Nanobody substitutions at the surface of a mycobacterial three-helix bundle

The target was a three-helix bundle dimerization domain-containing protein from an unclassified Mycobacterium, and the sequence used may represent a single domain. Its binding site spanned helices and a connecting loop, where a hydrophobic patch was bordered by arginines and acidic residues.

Target sequence: MVVGVEIRSSEWTAIKQVVDRLKESFPAIAPDTVTLTVHHNHARYDGRRIRDFVPLLVERDARNELSRLQS

Starting binder, a 125-residue nanobody: QVQLVESGGGSVQAGGSLRLSCAASGYTEDSNIMGWFRQAPGKEREGVAALGGDQPSIYYADSVKGRFTVSLDNAKNTVYLQMNSLKPEDTALYYCAALEDVNDDDGVKTIYFYWGQGTQVTVSA

All structures and changes in binding described here were computed, and none was measured. Numbering runs sequentially along each chain, without an antibody scheme.

Target Y45, I50, F53, L56 and L57 formed the patch, which the starting nanobody covered with I33 of CDR1, framework F37, A50 and Y59 of CDR2, and L99, I111 and F113 of CDR3. Polar contacts reached target R44, R48, D52, R60 and D61. Each candidate was built from, and compared with, the best design up to that point, termed the parent sequence.

1. Substituting Y to N at position 59 and G to D at position 107 was predicted to weaken binding. In the parent sequence, Y59 lay against target F53 and L56, while the backbone of G107 in CDR3 hydrogen-bonded to target R44. The candidate could not be placed reliably on the target. Loss of the aromatic ring or of glycine's flexibility may have been responsible, but the two were not separated.

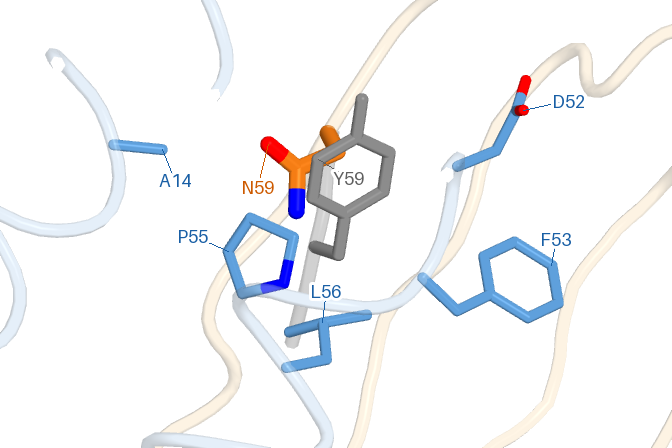
Y to N at position 59 near target F53 and L56, with the old side chain gray, the new one orange and target residues blue. Throughout, dashed lines are the polar contacts of just the one model drawn; the discussion ignores those that don't recur across predictions.

2. Two CDR2 substitutions, A to T at position 50 and Y to E at position 59, were predicted to weaken binding. Both original residues rested on target F53, and no dependable binding arrangement emerged for their replacements. A larger polar group and a carboxylate plausibly made poor neighbours for that phenyl ring.

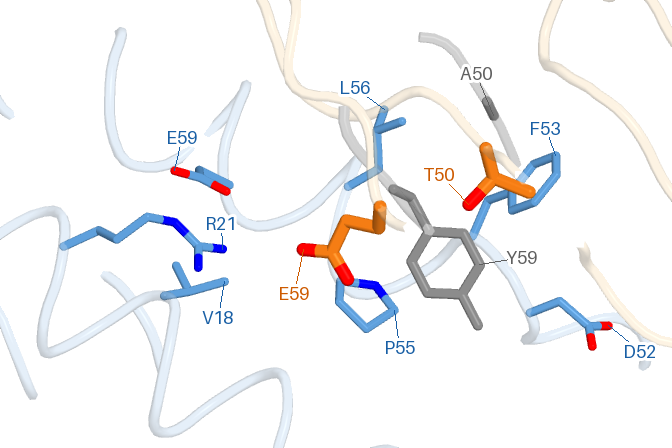
A to T at position 50 and Y to E at position 59, superimposed on the parent pose near target F53 and L56.

3. Changing I to T at position 58 in CDR2 was predicted to strengthen binding. Either residue only grazed target L56, so local contacts did not explain the gain. Elsewhere, the backbone of binder S31 acquired a hydrogen bond to target R60, and framework E44 formed a salt bridge with target R8. This candidate became the parent sequence.

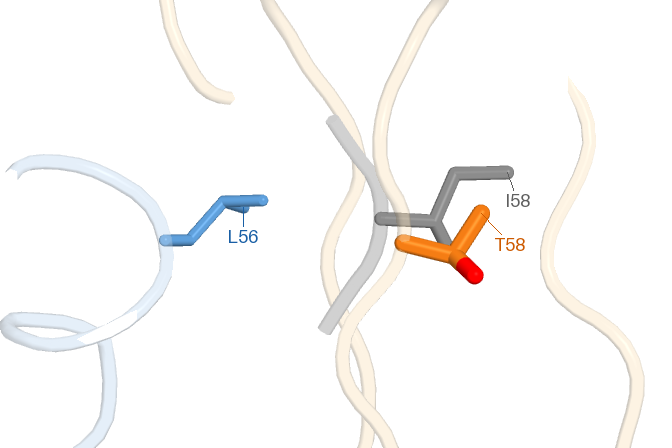
I to T at position 58, beside target L56.

4. With G to R at position 52 and G to V at position 53, both in CDR2, predicted binding weakened. R52 lay against target L56 and R60, where glycine had only brushed L56, while V53 lost a marginal contact with R60. Binder Y59 and D101 gained contacts with target D52 and L57, respectively, but binder S31 lost its hydrogen bond. That loss, or bringing two arginines together, may have outweighed the added packing.

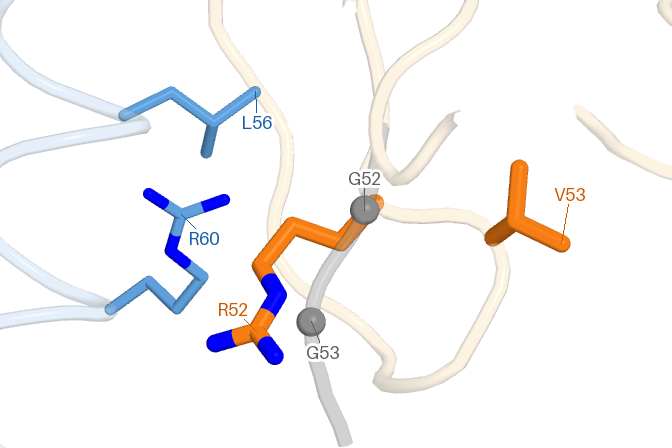
G to R at position 52 and G to V at position 53, with target L56 and R60.

5. The single substitution of I to D at position 111 was predicted to weaken binding. In CDR3, I111 had nestled among target Y45, R48 and L57, whereas the aspartate candidate had no reliable placement. Although a target arginine was nearby, the cost of burying a carboxylate probably exceeded any benefit from charge pairing.

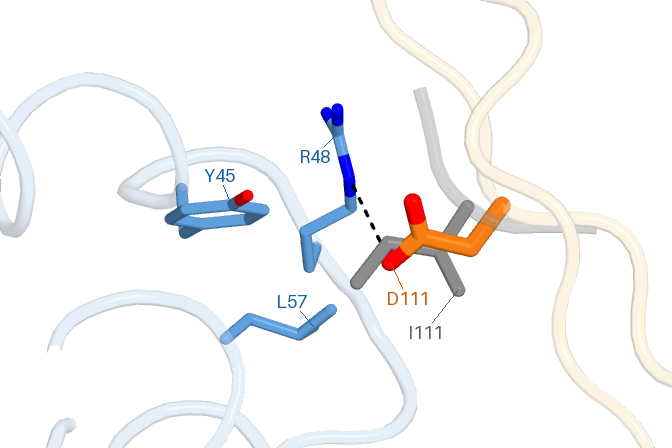
I to D at position 111, among target Y45, R48 and L57.

6. Combining G to H at position 35 with I to Q at position 111 was predicted to weaken binding greatly. G35 in CDR1 had just reached target F53, and the new complex was too uncertain to interpret. Histidine may have crowded that spot, and polar glutamine may have replaced isoleucine poorly against target Y45 and L57, but their separate effects were unknown.

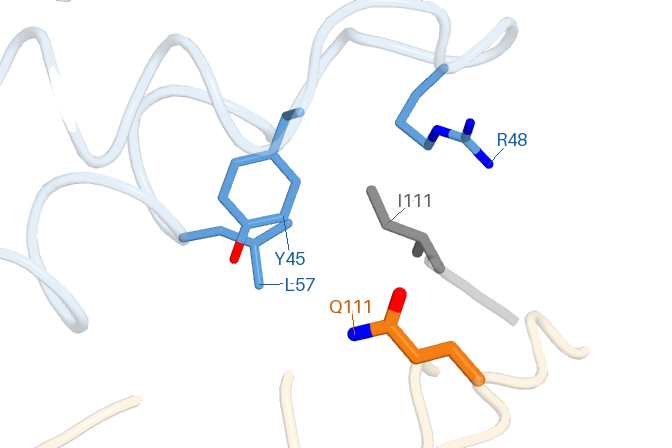
I to Q at position 111, superimposed on the parent pose with target Y45, R48 and L57.

7. The candidate carrying I to V at position 33 and Y to N at position 59 was predicted to bind more weakly. V33 kept the contacts with target L56 and L57, and N59 met both F53 and L56, where the parent's tyrosine now met only F53. However, binder E44 lost its salt bridge and binder L99 lost contact with target F53. The smaller side chains may have supported the surrounding interface less well.

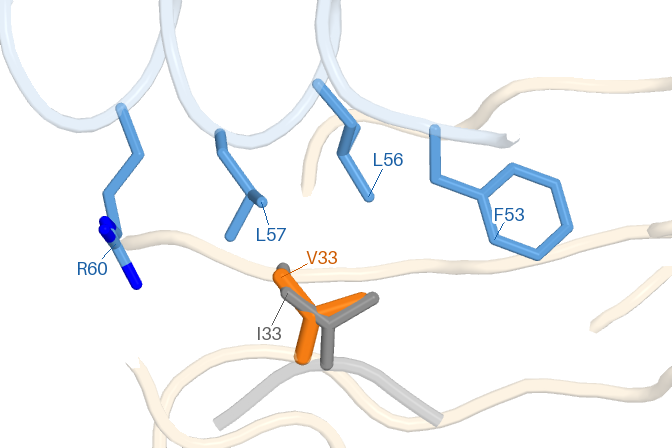
I to V at position 33, with target F53, L56, L57 and R60.

8. Substitutions of I to L at position 33 and S to D at position 57 were predicted to weaken binding. L33 added target F53 to its partners. In CDR2, S57 had skimmed target L56 and E59, whereas D57 formed a salt bridge with target R63 but sat near the similarly charged E59. Binder Y59 regained target L56, while binder I111 lost target L57. Repulsion and shifted packing could have offset the gains.

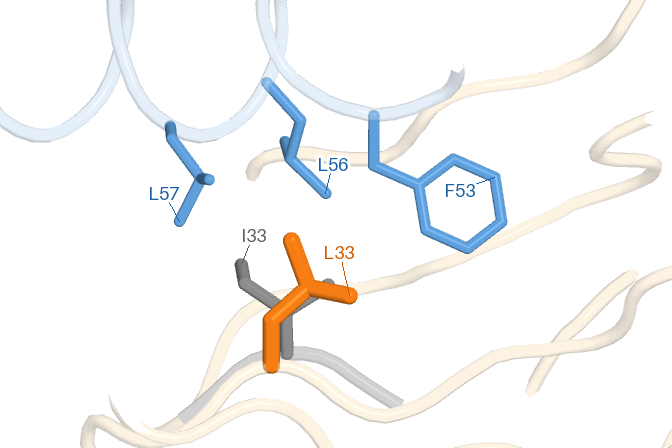
I to L at position 33, with target F53, L56 and L57.

9. Changing D to S at position 101 and I to L at position 111 left predicted binding essentially unchanged. In CDR3, D101 had formed a salt bridge with target R60 while lying near acidic target D61; serine instead hydrogen-bonded to target Y45. L111 retained the isoleucine's partners, suggesting that another aliphatic residue was acceptable there. Binder E44 lost its salt bridge, and binder K109 no longer lay near the like charge of target R60. The parent sequence was retained.

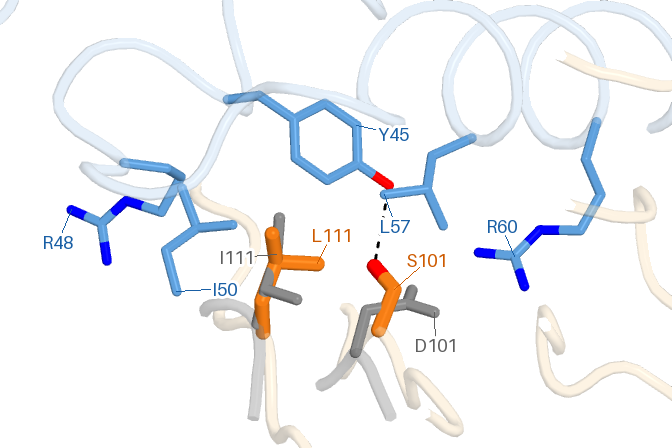
D to S at position 101 and I to L at position 111, with target Y45, R48, L57 and R60.

10. Together, Q to E at position 55 and Y to R at position 59 were predicted to weaken binding severely. Q55 in CDR2 had made only glancing contact with target R63, while Y59 covered target F53. No credible docked arrangement was obtained. Every candidate replacing Y59 had fared worse, consistent with a preference for its aromatic ring, although each carried a second substitution.

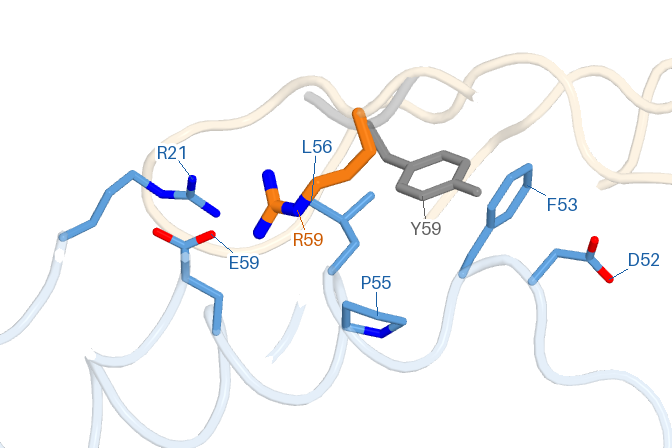
Y to R at position 59, superimposed on the parent pose near target R21, F53 and L56.

11. On its own, F to S at position 113 was predicted to weaken binding greatly. This CDR3 phenylalanine had rested against I50 in the target loop, and without it the nanobody's placement became uncertain. A small hydroxyl side chain presumably could not provide the same hydrophobic cover.

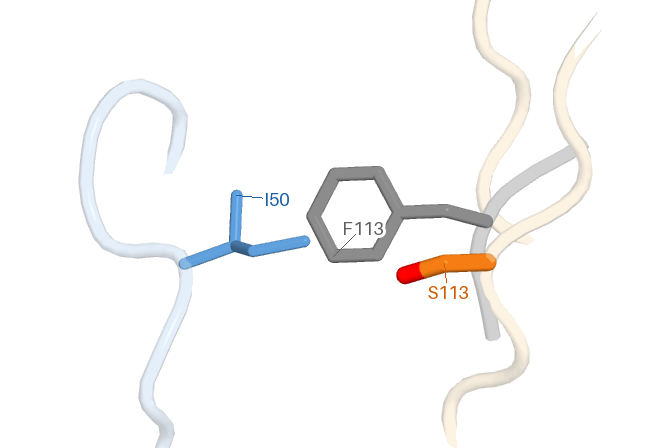
F to S at position 113, beside target I50.

12. Substituting S to N at position 31 and G to K at position 53 was predicted to strengthen binding. N31 in CDR1 preserved the backbone hydrogen bond to target R60, and K53 found no lasting partner. Nearby, binder Q55 and P56 settled against target R60 and R63, respectively, and binder S57 hydrogen-bonded to target E59. The benefit therefore appeared indirect, perhaps arising from a repositioned CDR2. Both substitutions entered the parent sequence.

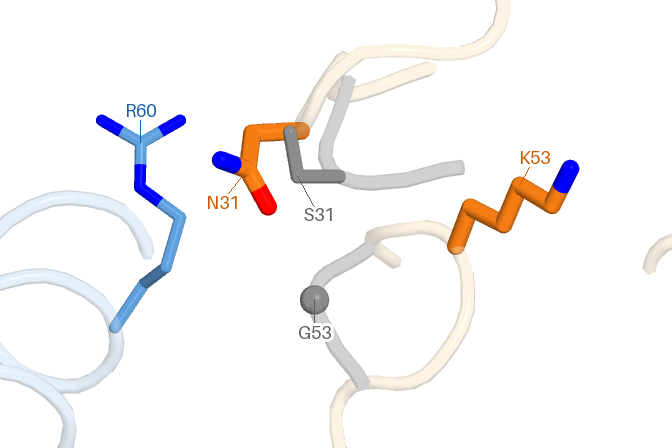
S to N at position 31 and G to K at position 53, with target R60.

13. Exchanging K to R at position 109 in CDR3 was predicted to weaken binding. Lysine had lain along target R44 and Y45, sharing a main-chain hydrogen bond with R44. Arginine kept the salt bridge to target D61 and hydrogen-bonded to Y45, but lost the packing and the main-chain bond. Binder N103 and G107 also lost their hydrogen bonds to R44, suggesting that the bulkier guanidinium group disturbed the loop's fit.

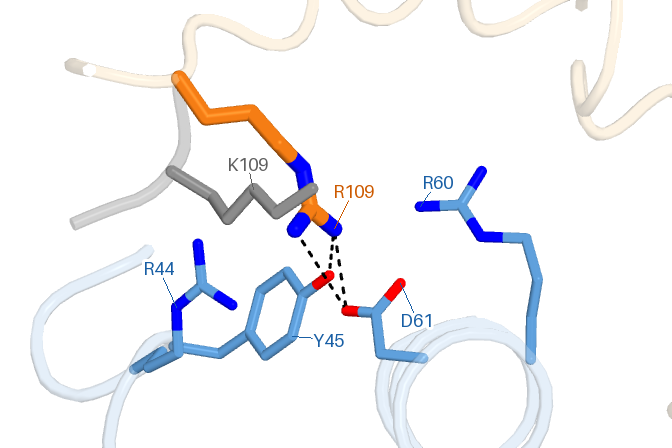
K to R at position 109, with the parent binder superimposed on the candidate's pose near target R44, Y45, R60 and D61.

14. Tested alone, D to S at position 101 made no appreciable difference to predicted binding. Serine gave up the salt bridge to target R60, but hydrogen-bonded to R60 and Y45, leaned on Y45, and removed a negative charge near target D61. These effects seemed to balance, and the substitution was not kept.

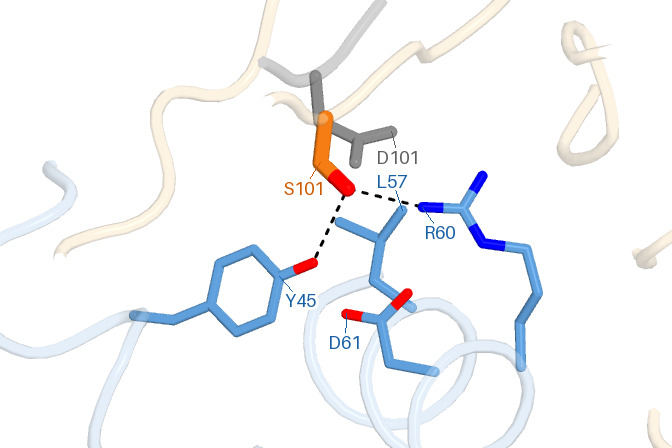
D to S at position 101, with target Y45, L57, R60 and D61.

15. The pairing of D to E at position 30 with V to G at position 108 was predicted to strengthen binding. Position 30 in CDR1 had no persistent target partner before or after, and position 108 in CDR3 remained at the fringe of target R44. Binder Y59 lost a contact with target D52. The contacts did not explain the improvement, but both substitutions were carried forward.

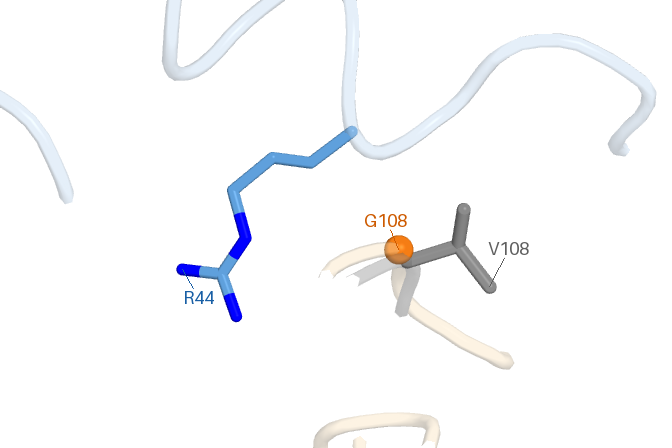
V to G at position 108, beside target R44.

16. Introducing S to Y at position 57 and L to R at position 99 was predicted to weaken binding sharply. S57 had hydrogen-bonded to target E59, and L99 had lain against target F53. The modelled nanobody adopted a different pose, with Y57 among target W12, H39, H42 and A43, and R99 contacting target L36, T37 and H40 and forming a salt bridge with E65. Added bulk and charge may have made the original site unfavourable.

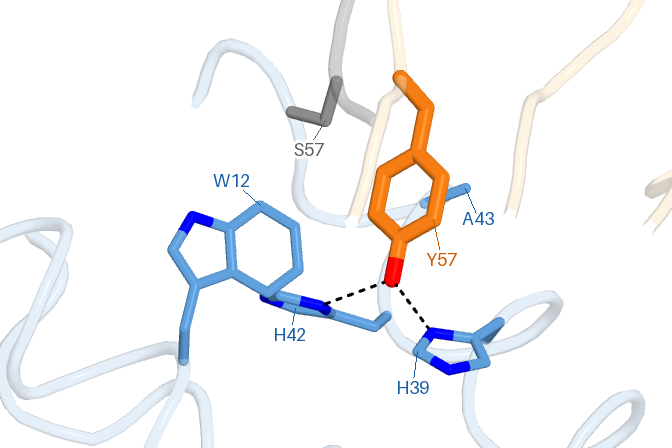
S to Y at position 57, with the parent binder superimposed on the candidate's pose near target W12, H39, H42 and A43.

The best design overall was candidate 15, which carried D to E at position 30, S to N at 31, G to K at 53, I to T at 58 and V to G at 108. It was predicted to bind far more strongly than the starting nanobody, although its interface was modelled with only moderate confidence.

Final sequence: QVQLVESGGGSVQAGGSLRLSCAASGYTEENNIMGWFRQAPGKEREGVAALGKDQPSTYYADSVKGRFTVSLDNAKNTVYLQMNSLKPEDTALYYCAALEDVNDDDGGKTIYFYWGQGTQVTVSA

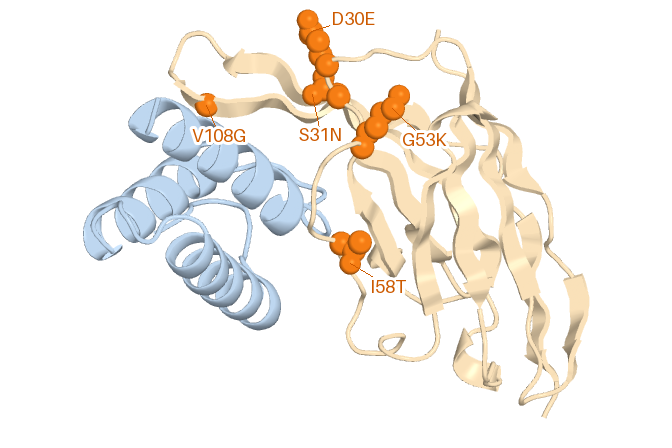
The final complex, with the target pale blue, the binder pale orange and side chains differing from the start as orange spheres.

Taken together, the predictions favoured an intact hydrophobic centre. The clearest evidence supported aromatic F113 over target I50 and an aliphatic residue at binder position 111 against target Y45, R48 and L57. Paired substitutions also supported keeping binder I33, Y59 and L99, and small residues at 35 and 50, around target F53 and L56. At the rim, lysine was preferred to arginine at binder position 109, alongside the CDR3 hydrogen bonds to target R44, while position 101 accepted aspartate or serine. The predicted gains came from peripheral positions whose side chains made little direct contact. The predictions thus favoured adjusting the loops around the patch, while avoiding new charged or polar side chains over its centre and new like charges beside target E59 or R60.